An aspartate that hydrogen-bonds to both an asparagine and a histidine of the starting antibody is the most distinctive residue of this site on a bacterial CoA-binding protein. It sits in an acidic loop, beside helices that present a mix of nonpolar and polar side chains. All structures and binding effects described here are computed, and none has been measured.

Target: MQHNNSAPSIATDDELREVLAAARMIAVIGLSDDVDRPSYGVAQYLQRQGYRIIPVNPEISTVLGEPAYPDLLSVPDAVDIVDIFRRSSAVSGHVDEVIEKGAKLIWMQLGVRDDAAADRARRAGIPVITNRCLAVEHNRLVRWRR

Starting antibody Fv: VH: QVQLQQSDAELVKPGASVKISCKASGYTDEMGNIHWVKQKPEQGLEWIGYIQLFHGDTKYNEKFKGKATLTADKSSSTAYMQLNSLTSEDSAVYFCKMSEQSYWGQGTTLTVSS VL: DIVMTQSQKFMSTSLGNRVSVTCKASQNIGNRYAWFQQKPGQSPKTLIYSKNTRNSGVPDRFTGSGSGTDFTLTINNVQSEDLAEYFCQQLYNTPSTFGGGTKLEIK

Computed backbone of the complex, before any changes:
Amino acid sequence: MQHNNSAPSIATDDELREVLAAARMIAVIGLSDDVDRPSYGVAQYLQRQGYRIIPVNPEISTVLGEPAYPDLLSVPDAVDIVDIFRRSSAVSGHVDEVIEKGAKLIWMQLGVRDDAAADRARRAGIPVITNRCLAVEHNRLVRWRR
Amino acid sequence: QVQLQQSDAELVKPGASVKISCKASGYTDEMGNIHWVKQKPEQGLEWIGYIQLFHGDTKYNEKFKGKATLTADKSSSTAYMQLNSLTSEDSAVYFCKMSEQSYWGQGTTLTVSS
Amino acid sequence: DIVMTQSQKFMSTSLGNRVSVTCKASQNIGNRYAWFQQKPGQSPKTLIYSKNTRNSGVPDRFTGSGSGTDFTLTINNVQSEDLAEYFCQQLYNTPSTFGGGTKLEIK
């Protein structure tokens, strides 16, 4: 069996829209409690759109009314999307945690890219988006009624 | 380099409303917040609130709820602050600013004169 | 609301001296704060922000120190262009709040 043939597809806007519309739980790695950081603005948008945000950041206790967890593996809930706001050098470790925990999609935000880690996740059956803003793509694909 | 260009000074009568603009350019982060700050002579600085340029979420200092209304036009990267029911206490310089490194606009002087 | 207190409204010094401007928060704010410089008729300019980080383009004779409730902006080797008003701001909670300011003069 070929890994590429069995991986879930997000190649089209319709496929990605379906994944985003079905998701409920989004873990945000590197979510800051600083309102001026991109991670805060994206999480705030997603929360307003009805997602449950699960902050993952060892340096905070609470953000956007949600308790924070020090790492992904300590999150007790199943997660649909893992959204990563970390420098690219830290991505590999987070991706390995996602593979262990399981998720339906890994999203690496603007300026976040690790092609080797992304390939590992895809071979494990988890689609990956890199260097894109989840809030911008959600707004383009899903936010509009009809 | 981020630049914030504010609208010109305003001279208005008590009871009127005014809308001050802040156009942002040179930034790359679509999730930027525009903060608004009031400065009266000899009274220092007061934070009014912020608006998120992408999705329009706002946070207000409770003191300014009902006085200030923050809006944004995403397509022009412009934030607006409307001040209602103006009194002489609203006479001040109003600044917009972006990010924690604080790219400040040049300020907009509002004079409310009877 | 978190109150930021700058207990000295005026400070006087001589060129080349070291001065310290202090700011006290009414509760623990960690390192979520900033120092601003403002000259008459100008917009504020950020000197120091979170985790005592010196902003780009600010001379290294400006340093921030402290965490929690007590914060200090230290200006070493005071220059004539340092004659300004200095404000602290907490960035920890909304509403964000400013200290009352400290005007620095040279005798």

H: and L: mark the antibody's heavy and light chains, each numbered sequentially. Residues without a prefix belong to the target, including that aspartate, D36.

Trial 1 changes E to P at position H:30 and D to F at H:57. The glutamate in CDR-H1 rests against V136, and the aspartate in CDR-H2 forms a salt bridge with R48. Predicted affinity rises, and this variant becomes the current lead. H:P30 reaches L110 and C133 as well as V136, while H:F57 lies along Q44 and R48. Added nonpolar contact probably outweighs the lost salt bridge, although neither mutation is tested alone.

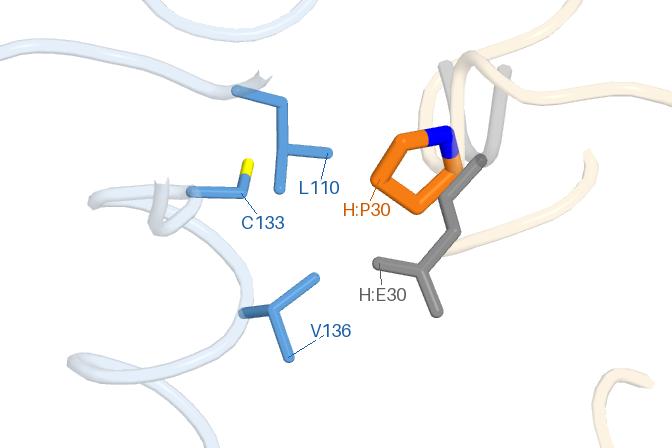
E to P at H:30 beside L110, C133 and V136, with the old side chain gray, the new one orange and target residues blue. Each close-up shows one of several predicted models, with close polar atoms joined by dashes; only those that persist from model to model count as bonds in the text.

Trial 2 changes S to R at position L:96, a CDR-L3 residue with no lasting target contact. The modelled interaction gets stronger, so the arginine joins the current lead. It forms salt bridges with D34 and D36, while L:R32 gives up D34 and keeps D33. A long, positive side chain appears to suit this cluster of carboxylates.

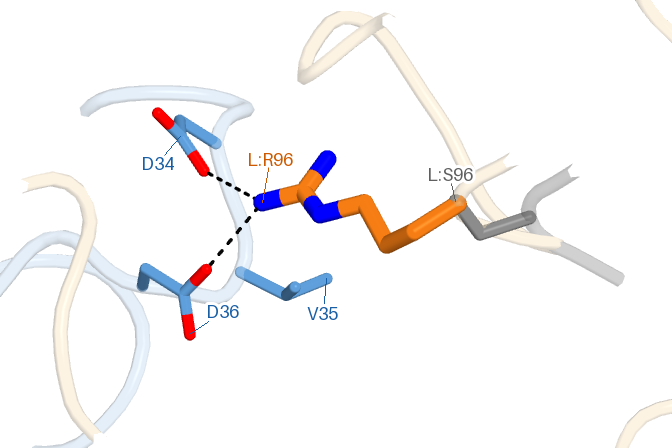
S to R at L:96, with D34, V35 and D36.

Trial 3 combines N to S at position H:33, L to V at L:91 and R to E at L:96. H:N33 hydrogen-bonds to D36 and the V35 backbone, L:L91 has no steady contact, and L:R96 pairs with D34 and D36. The variant underperforms in silico. The serine only grazes the loop, and neither new light-chain residue engages the target, though L:R32 recovers D34. Lost hydrogen bonds and a reversed charge could both contribute.

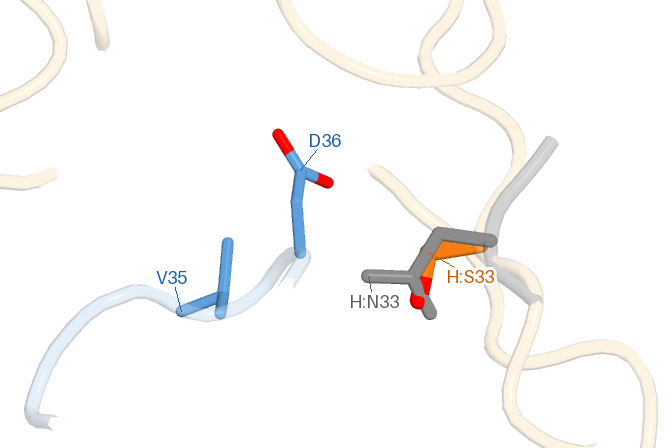
N to S at H:33, with V35 and D36.

Trial 4 changes E to P at position H:100 in CDR-H3, where the glutamate lies near the similarly charged D34. Predicted affinity holds about level, and the current lead stays. The proline just brushes D36, and H:M31 trades A135 for P38. The apparent repulsion may cost little, or the proline may offset any relief.

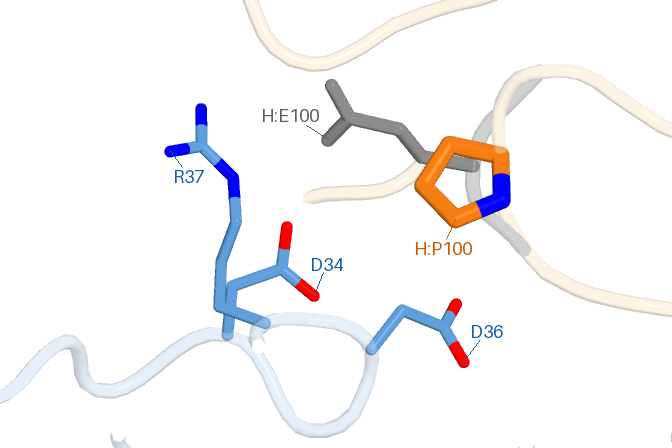
E to P at H:100, with D34, D36 and R37.

Trial 5 changes T to L at position L:94, which scarcely reaches V35. The modelled interaction is essentially unchanged, and the mutation is not kept. Leucine does settle against V35, but this extra contact seems to add little.

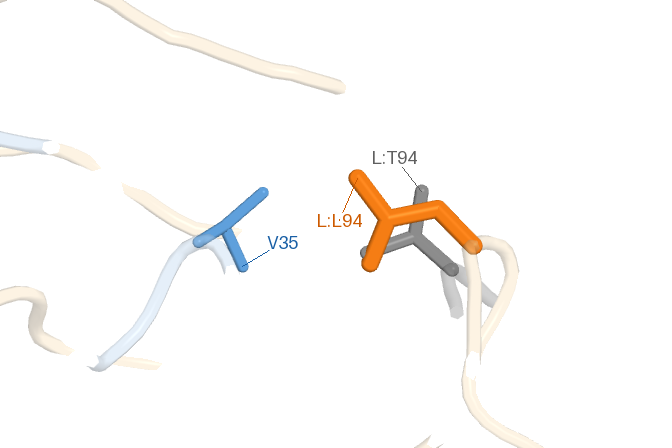
T to L at L:94, next to V35.

Trial 6 changes F to I at position H:54. This CDR-H2 ring nestles among Y45, A135, V136 and N139. The mutation is predicted to weaken binding sharply. Isoleucine retains only a glancing contact with V136, and neighbouring H:H55 loses Q44. Hydrophobicity alone is evidently not enough: a shorter, branched side chain probably cannot cover the surface that a flat ring spans.

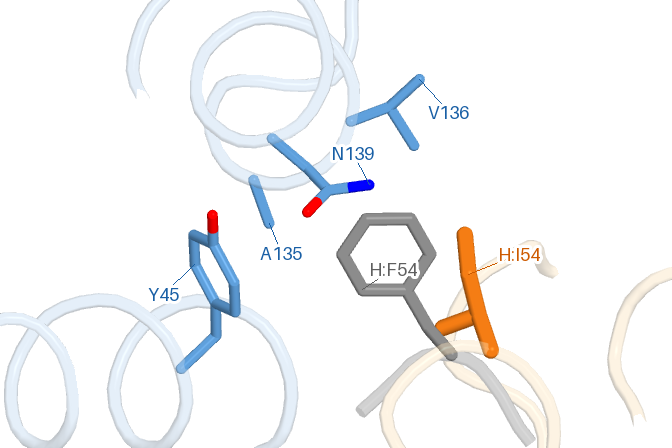
F to I at H:54, with Y45, A135, V136 and N139.

Trial 7 pairs D to F at position H:29, which touches P38, with F to Y at H:54, the ring between Y45 and the A135 helix. Predicted affinity falls. H:F29 keeps P38 and adds L110. H:Y54 touches V136 and hydrogen-bonds to N139, but leaves Y45 and A135. Uncovering those residues may be the cost, though the effects of the two mutations cannot be separated.

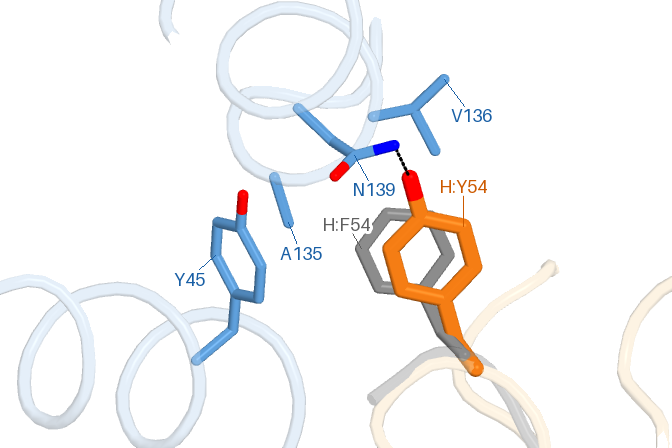
F to Y at H:54, with Y45, A135, V136 and N139.

Trial 8 changes M to K at position H:31, H to N at H:35 and F to T at H:54. The methionine lies against G41, V42 and A135, the histidine hydrogen-bonds to D36, and the phenylalanine covers the patch around Y45 and V136. The variant underperforms badly in silico and cannot be placed reliably on the target, so its contacts are unknown. A charge in a nonpolar niche, a shorter partner for D36 and a missing ring are all plausible causes.

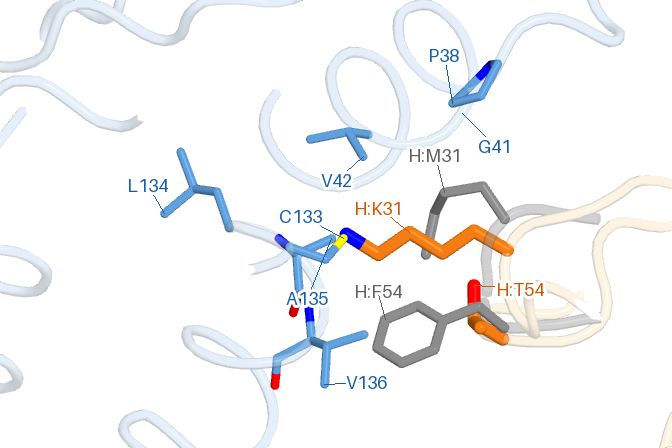
M to K at H:31 and F to T at H:54, laid onto the earlier design's pose near P38, G41, V42 and C133 through V136.

Trial 9 changes M to V at position H:31, N to D at H:33 and F to S at H:57. These residues meet, respectively, the niche around V42, the V35 backbone and D36, and the Q44 and R48 side chains. The modelled interaction gets much weaker, with no dependable binding geometry. The new aspartate may repel D36, while valine and serine offer less surface than the residues they replace.

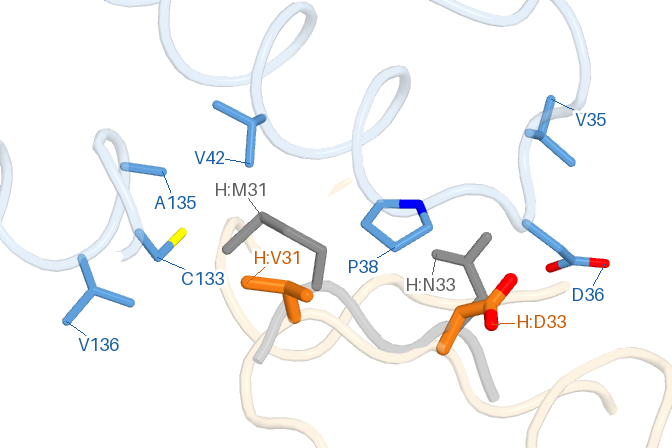
M to V at H:31 and N to D at H:33, overlaid on the earlier design's pose with V35, D36, P38, V42, C133, A135 and V136.

Trial 10 changes Y to E at position H:50, whose ring leans on V35. This is predicted to weaken binding. The glutamate hardly meets V35, H:N33 loses its backbone hydrogen bond, and L:R96 loses its salt bridges and lies against V35 instead. A new hydrogen bond from H:K59 to Y40 does not compensate. Replacing a ring with an acid here seems to disturb the wider network around the loop.

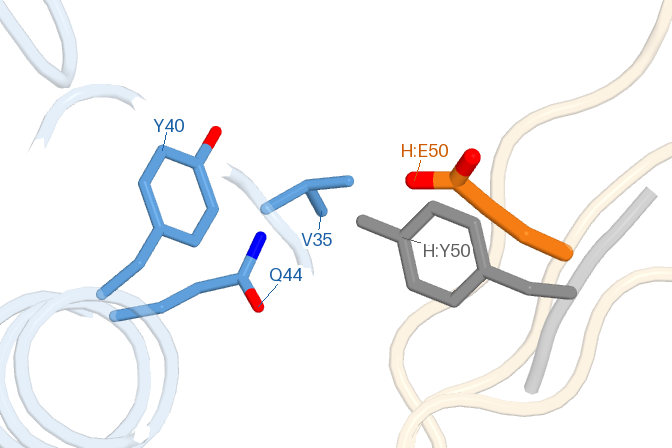
Y to E at H:50, with V35, Y40 and Q44.

Trial 11 changes H to R at position H:35, a hydrogen-bond partner of D36, and F to K at H:54, the ring beside Y45 and V136. Predicted affinity falls steeply, and the position of the antibody becomes uncertain. Losing the ring could suffice, as trial 6 suggests. Arginine may also be too long for the histidine's place, despite its complementary charge.

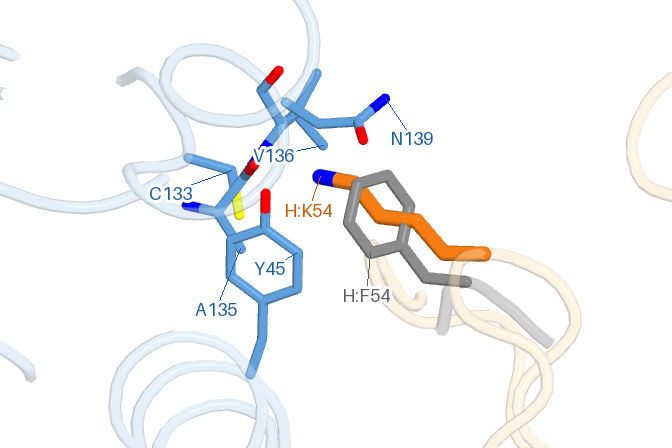
F to K at H:54, superimposed on the earlier design's pose with Y45, C133, A135, V136 and N139.

Trial 12 combines D to W at position H:29, H to R at H:35 and R to K at L:32. The original residues touch P38, hydrogen-bond to D36 and form a salt bridge with D33, respectively. The modelled interaction is far weaker, again without a trustworthy arrangement. H:F54 is intact this time, which adds suspicion to the arginine at H:35, but the bulky tryptophan or the lysine could also be responsible.

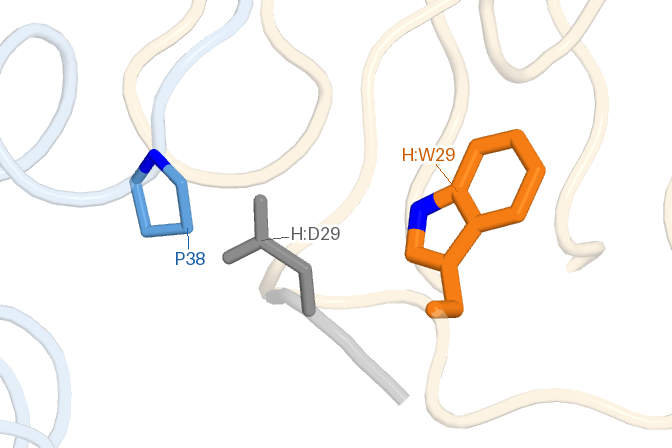
D to W at H:29, laid onto the earlier design's pose beside P38.

Trial 13 changes G to V at position H:32, F to Y at H:54 and H to F at H:55. The glycine has no steady contact, and the phenylalanine touches Y45, A135, V136 and N139. The histidine lies against Q44 and Y45 and hydrogen-bonds to the G41 backbone. The variant outperforms the current lead in silico and replaces it.

H:Y54 keeps only V136, but H:F55 takes over Y45, A135 and N139, and H:F57 also gains Y45. H:M31 shifts from G41 and A135 to P38 and C133, the latter released by H:P30. The second ring may fill the space that tyrosine left open in trial 7. H:V32 makes no steady contact, so any contribution from it is probably indirect, and no single mutation can take the credit.

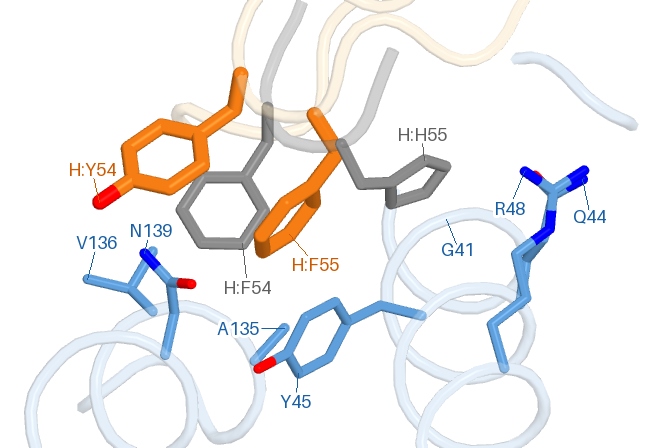
H to F at H:55 and F to Y at H:54, with G41, Q44, Y45, R48, A135, V136 and N139.

Trial 14 changes N to S at position H:33, S to P at H:99 and R to N at L:96. All three original residues meet D36, with H:N33 also bonding to the V35 backbone and L:R96 to D34. Predicted affinity drops a long way. Proline still touches D36, but serine only skims the loop and asparagine makes no stable contact. As in trial 3, the likely problem is stripping the acidic loop of its polar partners, though proline may also strain CDR-H3.

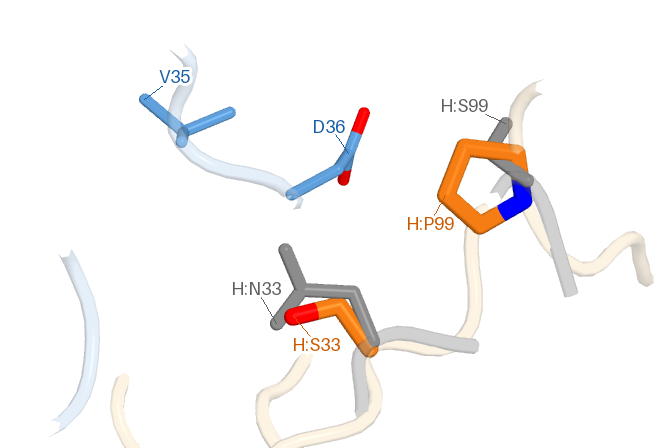
N to S at H:33 and S to P at H:99, with V35 and D36.

Trial 15 changes R to K at position L:96, the salt-bridge partner of D34 and D36. The variant performs about equally in silico, and the current lead keeps its arginine. Lysine preserves the same salt bridges, suggesting that positive charge with enough reach matters more than the particular end group.

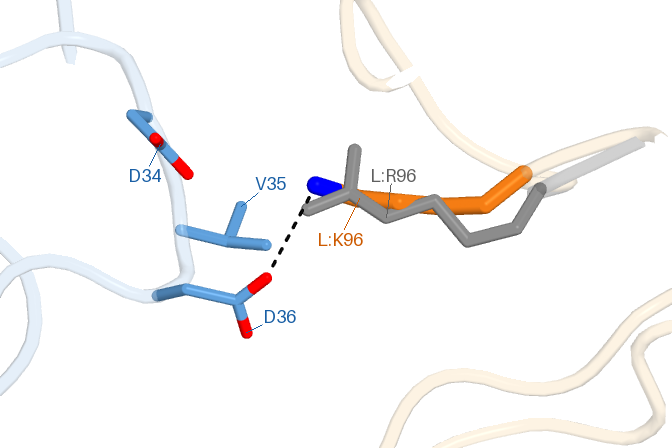
R to K at L:96, with D34, V35 and D36.

The best design overall comes from trial 13 and carries H:P30, H:V32, H:Y54, H:F55, H:F57 and L:R96. It is predicted to bind far more strongly than the starting antibody, with a confidently modelled interface.

Final design: VH: QVQLQQSDAELVKPGASVKISCKASGYTDPMVNIHWVKQKPEQGLEWIGYIQLYFGFTKYNEKFKGKATLTADKSSSTAYMQLNSLTSEDSAVYFCKMSEQSYWGQGTTLTVSS VL: DIVMTQSQKFMSTSLGNRVSVTCKASQNIGNRYAWFQQKPGQSPKTLIYSKNTRNSGVPDRFTGSGSGTDFTLTINNVQSEDLAEYFCQQLYNTPRTFGGGTKLEIK

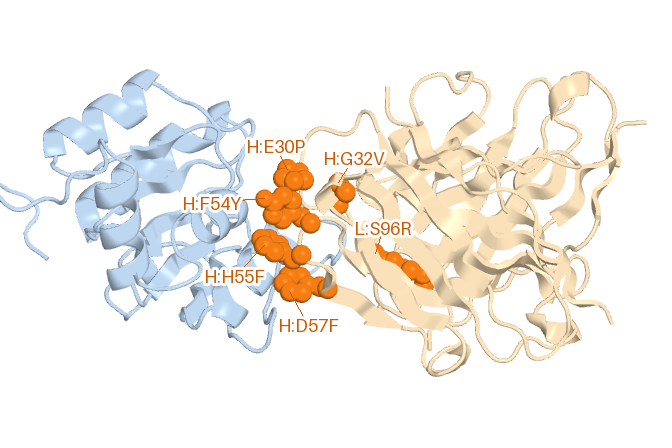
The whole final complex, with the target pale blue, the binder pale orange and side chains that differ from the start as orange spheres.

The predictions favor a binder that treats this site as two surfaces. At the acidic loop, they favor arginine or lysine at L:96 for D34 and D36, with L:R32 facing D33. The best design also keeps the hydrogen-bonding H:N33 and H:H35 at D36, and the ring of H:Y50 against V35. Along the helices, they favor aromatic rings at H:54, H:55 and H:57 to cover Y45, A135, V136 and their neighbours, with nonpolar H:P30 and H:M31 reaching L110, P38, V42 and C133.

They disfavor a nonaromatic residue at H:54 and an acid at H:50. On the less certain evidence of combined mutations, they also disfavor replacing H:M31, H:N33 or H:H35, removing the positive charge at L:96, and adding large rings at H:29. Extra contact at L:94 and removal of the charge at H:100 bring no clear predicted gain.